Stepwise mutation of an antibody Fv against an HMA domain-containing protein

The target was an HMA domain-containing protein, with this sequence: MEKVTFNIEGMHCGSCAVGIQMLTSQMDGVTSAEVTYEGKKGTFEYDPTKVKKEDIIKAIADLGYKASE

The starting antibody Fv, numbered sequentially along each chain, was: VH: EVQLVESGGGLVQPGGSLRLSCAASGFISDYDIDNWVRQAPGKGLEWVGEINSERDGYTTHYAESVKGRFTISRDDSKNSLYLQMNSLKTEDTAVYYCAREDFYFDSYGRLLRGGGPWGQGTTVTVSS VL: DIVMTQTPLSLSVTPGQPASISCKSSQSSQLILEILFLNWVLQKPGQSPQRLIYEASKRDSGVPDRFSGSGSGTDFTLKISRVEAEDVGVYYCMQSLEGWTFGQGTKLEIK

All structures, and all judgments of whether binding rose, fell or held steady, came from computation rather than measurement.

The first step was heavy-chain G109Y in CDR-H3, where the glycine only grazed target S25. Compared with the starting design, which served as the reference, the mutation was predicted to impair binding severely. The variant could not be placed reliably on the target, so its contacts were unknown. Glycine takes little room and allows unusual backbone angles, and a tyrosine may have crowded the site or distorted the loop.

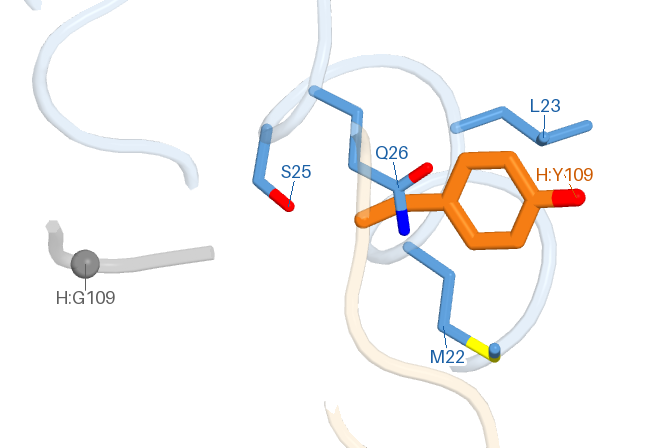
Heavy-chain G109Y is overlaid on the reference pose, with the old residue in gray, the new side chain in orange and target M22, L23, S25 and Q26 in blue. These views use one predicted model apiece and draw its polar contacts as dashes; the text follows the consensus of the predictions, so the two can differ.

Next came heavy-chain I33T in CDR-H1, replacing an isoleucine that lightly brushed target G14, S15 and V18. Predicted binding was greatly impaired, and no dependable model of the complex emerged. Such light contacts hardly explained the loss, but the smaller, more polar threonine may have given the loop less support.

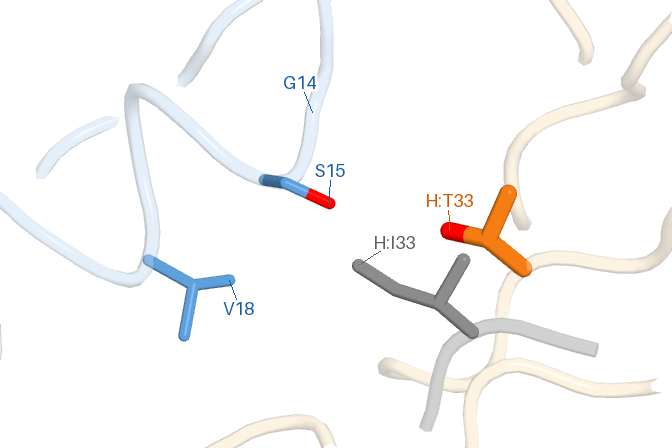
Heavy-chain I33T is shown with target G14, S15 and V18.

The third step paired heavy-chain D56M with light-chain L33M. The aspartate, in CDR-H2, hydrogen-bonded to the backbone of target Y37 and E38 and rested against Y37. The leucine, in CDR-L1, lay against target G19, L63 and Y65. Together the mutations were predicted to impair binding sharply, leaving the binding geometry uncertain. Methionine could not be expected to reproduce the carboxylate's hydrogen bonds, and it is more flexible than leucine, so either mutation might have been responsible.

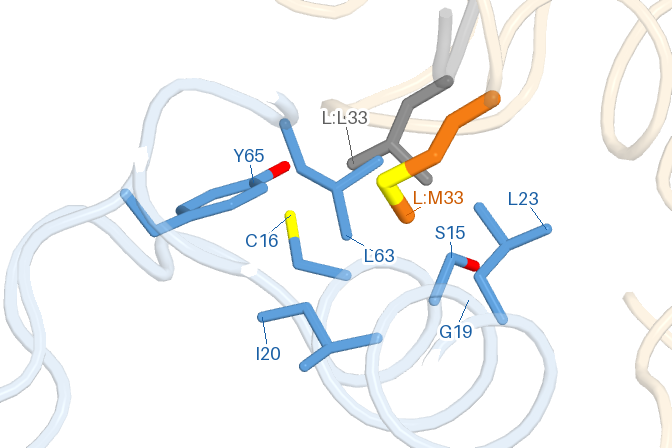
Light-chain L33M is shown among target S15, C16, G19, I20, L23, L63 and Y65.

Heavy-chain L111S was then combined with light-chain S96A. In CDR-H3, the leucine contacted target Q21 and M22 while its backbone hydrogen-bonded to target S25. In CDR-L3, the serine's backbone bonded to target S15. A large impairment of binding was predicted, with no trustworthy structure to inspect. Because backbone bonds can survive a change of side chain, the loss of leucine's nonpolar bulk seemed the likelier cause, although neither mutation was tested alone.

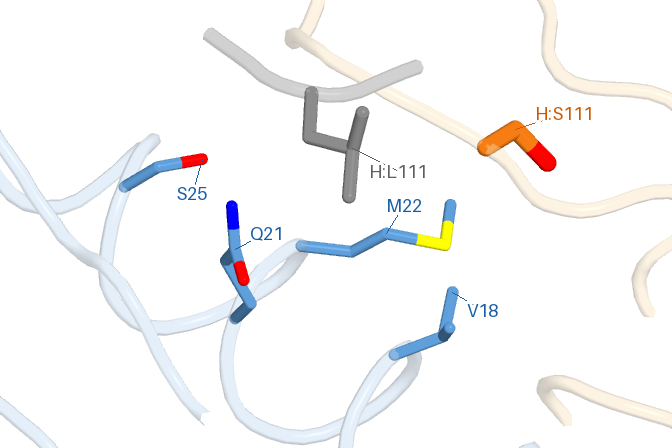
Heavy-chain L111S is overlaid on the reference pose beside target V18, Q21, M22 and S25.

The fifth step joined heavy-chain Y31D in CDR-H1 to light-chain L97V in CDR-L3. The tyrosine hydrogen-bonded to target Q21, and the leucine sat against target S15 and C16. This pair was predicted to impair binding heavily, and its contacts could not be established. Both replacements were shorter and may have failed to reach their partners.

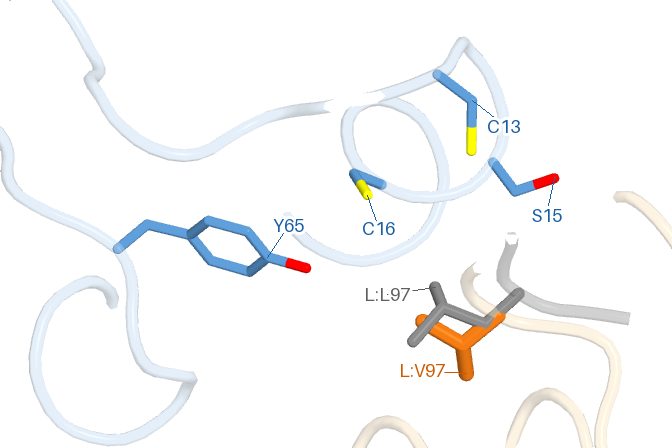
Light-chain L97V is shown with target C13, S15, C16 and Y65.

Light-chain L36G removed a CDR-L1 side chain that nestled against target M22 and L23. Modelled binding was badly impaired, and the Fv had no well-defined position on the target. Glycine probably left this hydrophobic patch uncovered and may also have loosened the loop.

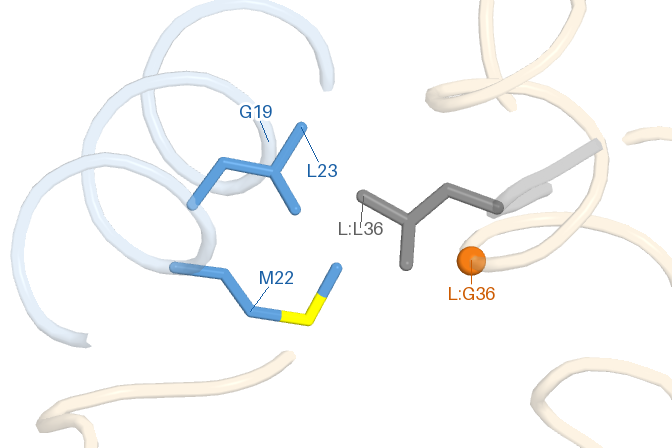
Light-chain L36G is shown near target G19, M22 and L23.

The seventh step combined heavy-chain L111M, at the leucine touching target Q21, M22 and S25, with light-chain F37Y, at a CDR-L1 phenylalanine lying on target S15 and G19. The combination was predicted to impair binding severely and gave no reliable complex. Both mutations were chemically conservative, which suggested that exact shape or polarity mattered at one or both sites along this target helix.

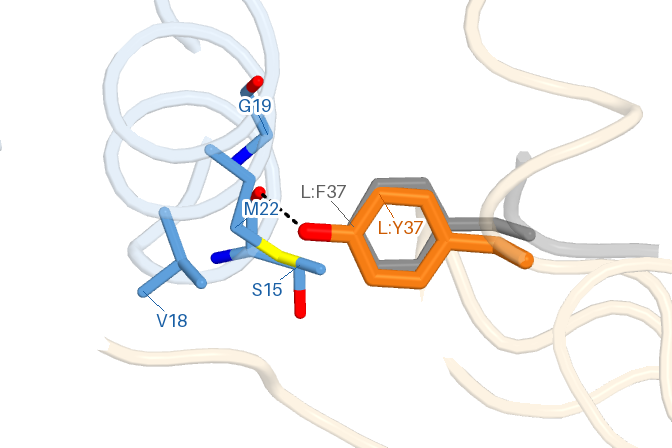
Light-chain F37Y is shown with target S15, V18, G19 and M22.

Heavy-chain D56E and light-chain Q30S followed. The aspartate held the backbone of target Y37 and E38, while the CDR-L1 glutamine both touched and hydrogen-bonded to target Y65. The pair was predicted to improve binding and became the reference. Heavy-chain E56 kept both backbone bonds and now rested on target T36 as well as Y37. Light-chain S30 stayed against target Y65 but bonded to the backbone of target L63. Elsewhere, heavy-chain R55 lost a hydrogen bond to target Q21. Glutamate, unlike the earlier methionine, preserved the carboxylate while adding reach, and serine offered a compact hydrogen-bond donor. Either could have supplied the gain.

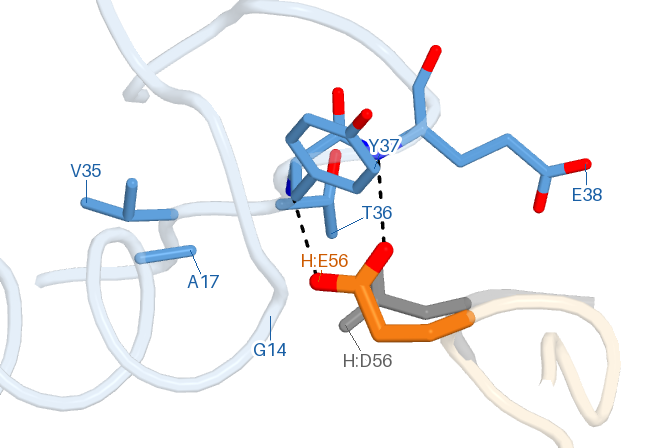
Heavy-chain D56E is shown beside target V35, T36, Y37 and E38.

The ninth step, light-chain E34L, changed a CDR-L1 glutamate that had no persistent contact with the target. Predicted binding improved, and this mutation joined the previous two in the reference. The leucine made no lasting contact either, so direct interactions did not explain the result. Removing the charge may have favored a useful conformation of the loop.

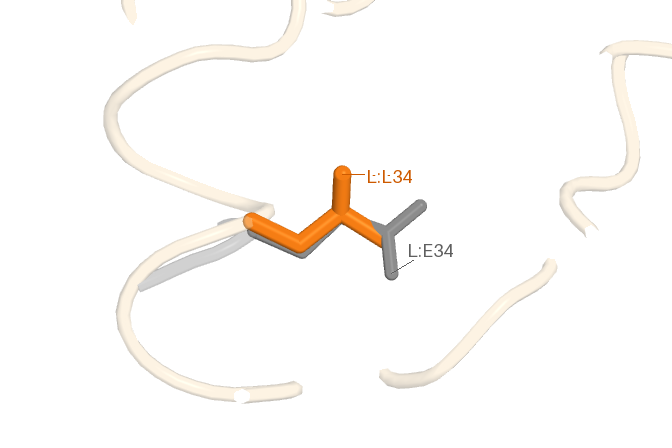
Light-chain E34L is shown with no target residue close enough to draw.

Light-chain E55Y, in CDR-L2, replaced a glutamate that just reached target M22. It was predicted to impair binding greatly. The tyrosine did settle against M22, but light-chain L33 lost contact with target C16 and L63, and heavy-chain Y31 lost a hydrogen bond it made to target E34 in the reference. The bulky ring may have gained its local contact by shifting the wider interface.

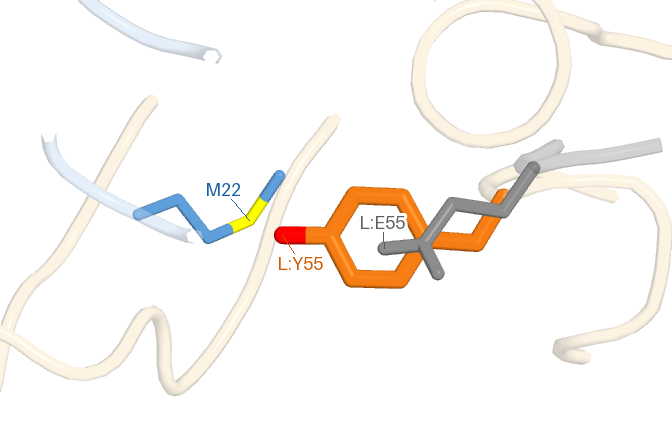
Light-chain E55Y is shown next to target M22.

The eleventh step tested light-chain F37Y alone, at the ring covering target S15 and G19. The prediction was a severe impairment of binding. Tyrosine kept both contacts and added hydrogen bonds to the backbone of both residues. In the heavy chain, however, Y31 lost its bond to target E34, R55 its bond to the target V35 backbone, and F103 its contact with target V18. Making room for the hydroxyl probably displaced the target, costing more than the new bonds returned.

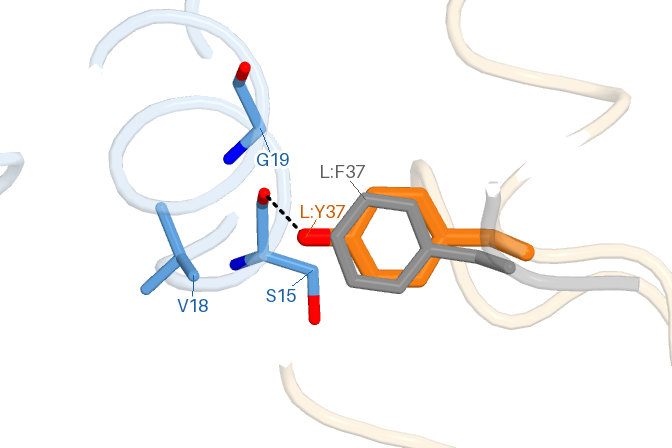
Light-chain F37Y is shown against target S15, V18 and G19.

Light-chain F37L exchanged the same ring, on target S15 and G19, for an aliphatic side chain. This too was predicted to impair binding sharply. Leucine only skimmed target S15, light-chain L33 came away from target C16 and L63, and heavy-chain Y31 lost its bond to target E34. Taken with the tyrosine result, this suggested that the site needed a flat, nonpolar ring of phenylalanine's size, able to lie close to the helix at target G19.

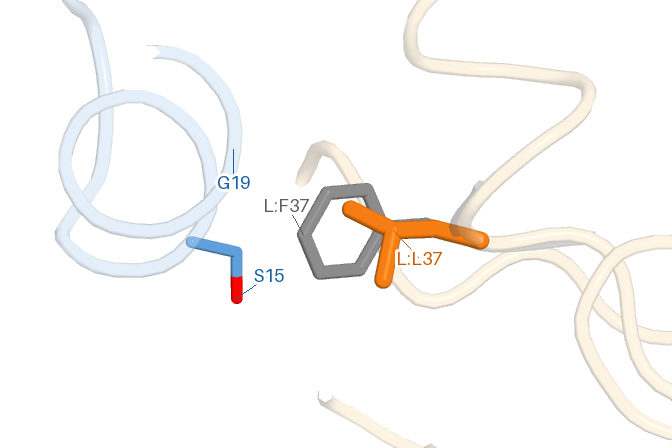
Light-chain F37L is shown with target S15 and G19.

The thirteenth step paired heavy-chain F105M with light-chain L97Y. In the reference, the CDR-H3 phenylalanine touched target V18, Q21 and M22, and the leucine touched target S15 and C16. Computed binding was strongly impaired. The methionine found no stable partner, while the tyrosine contacted target C16 and hydrogen-bonded to target Y65. Light-chain S29 lost its hydrogen bond to Y65, light-chain S30 lost its packing there, and the bond from heavy-chain Y31 to target E34 disappeared. The tyrosine may have competed with CDR-L1 for Y65, though its effect could not be separated from the methionine's.

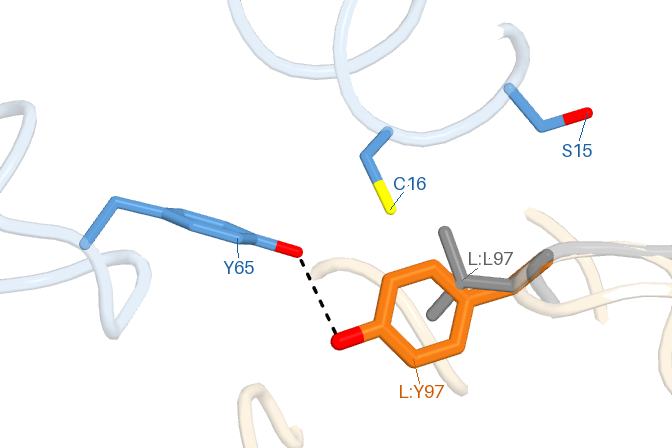
Light-chain L97Y is shown with target S15, C16 and Y65.

Heavy-chain R55G changed a CDR-H2 arginine that formed a salt bridge with target E34 and a hydrogen bond to the target V35 backbone. The mutation was predicted to impair binding, though less drastically than the preceding step. Glycine made no sustained contact, and the loss of these polar links to the target strand was the likely cause.

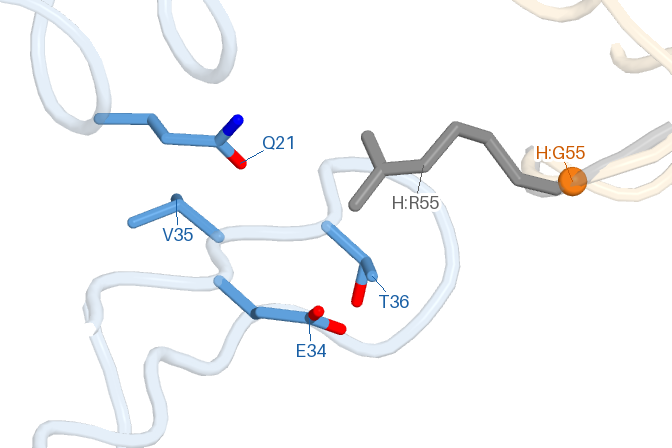
Heavy-chain R55G is shown near target Q21, E34, V35 and T36.

Heavy-chain F105K put a lysine in place of the phenylalanine on target V18, Q21 and M22. It was predicted to improve binding and was carried into the reference. The lysine formed a salt bridge with target E34, light-chain F37 gained contact with target V18, and heavy-chain Y31 lost its bond to target Q21. A second positive charge near target E34 apparently outweighed the lost ring packing, a compensation that the neutral methionine could not have offered.

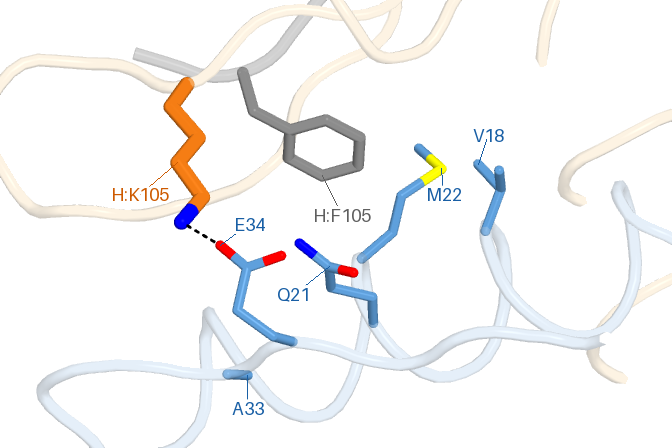
Heavy-chain F105K is shown with target V18, Q21, M22, A33 and E34.

In the sixteenth step, heavy-chain Y108H altered a CDR-H3 tyrosine in glancing contact with target T31. Predicted binding was essentially unchanged, and the reference was kept. Histidine touched T31 just as lightly, suggesting that neither ring contributed much.

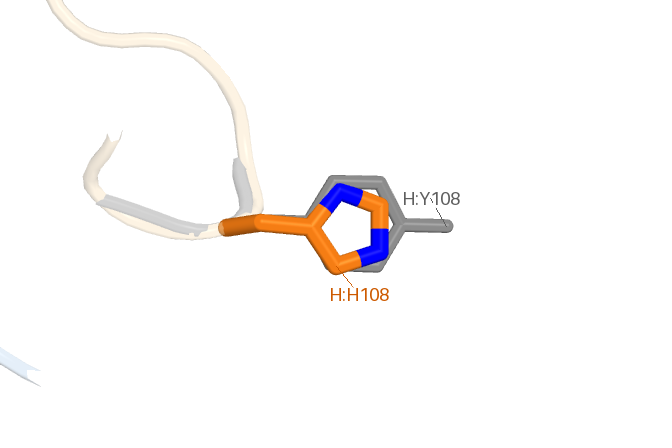
Heavy-chain Y108H is shown with no target residue near enough to draw.

The best design overall carried heavy-chain D56E/F105K and light-chain Q30S/E34L, and was predicted to bind far better than the starting Fv, with a confidently modelled interface. Its sequence was: VH: EVQLVESGGGLVQPGGSLRLSCAASGFISDYDIDNWVRQAPGKGLEWVGEINSEREGYTTHYAESVKGRFTISRDDSKNSLYLQMNSLKTEDTAVYYCAREDFYKDSYGRLLRGGGPWGQGTTVTVSS VL: DIVMTQTPLSLSVTPGQPASISCKSSQSSSLILLILFLNWVLQKPGQSPQRLIYEASKRDSGVPDRFSGSGSGTDFTLKISRVEAEDVGVYYCMQSLEGWTFGQGTKLEIK

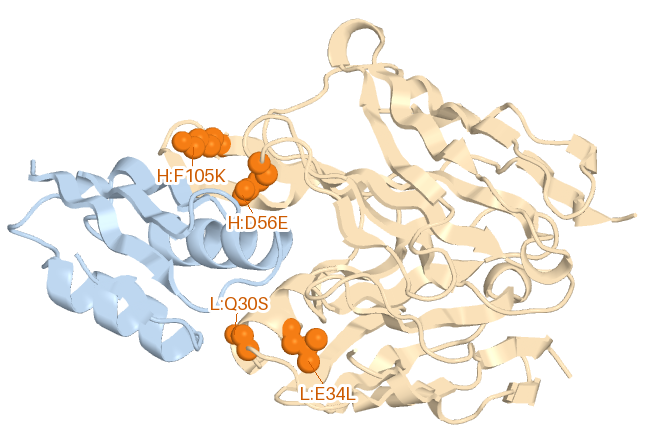
The whole final complex is shown with the target in pale blue, the Fv in pale orange and the side chains that differ from the start as orange spheres.

The predictions favored a closely fitted nonpolar surface over the target helix around S15 to L23 and the neighboring L63 and Y65. Heavy-chain F103 and L111 and light-chain I32, L33, L36, F37 and L97 supplied it, with single mutations giving the clearest support for leucine at light-chain 36 and phenylalanine at light-chain 37. Along the target strand and the loop after it, they favored charged partners: heavy-chain R55 and K105 for target E34, assisted by a hydrogen bond from heavy-chain Y31, and a carboxylate at heavy-chain 56 for the backbone of target Y37 and E38. Glutamate there was favored together with serine at light-chain 30, despite lying near the like charge of target E38.

Positions with little direct contact also mattered, with the predictions preferring heavy-chain I33 and G109 and light-chain L34. They argued against stripping away contacting side chains without a compensating interaction, and against tyrosine at light-chain 37 or 55, where a new local contact came at the expense of established ones across the interface.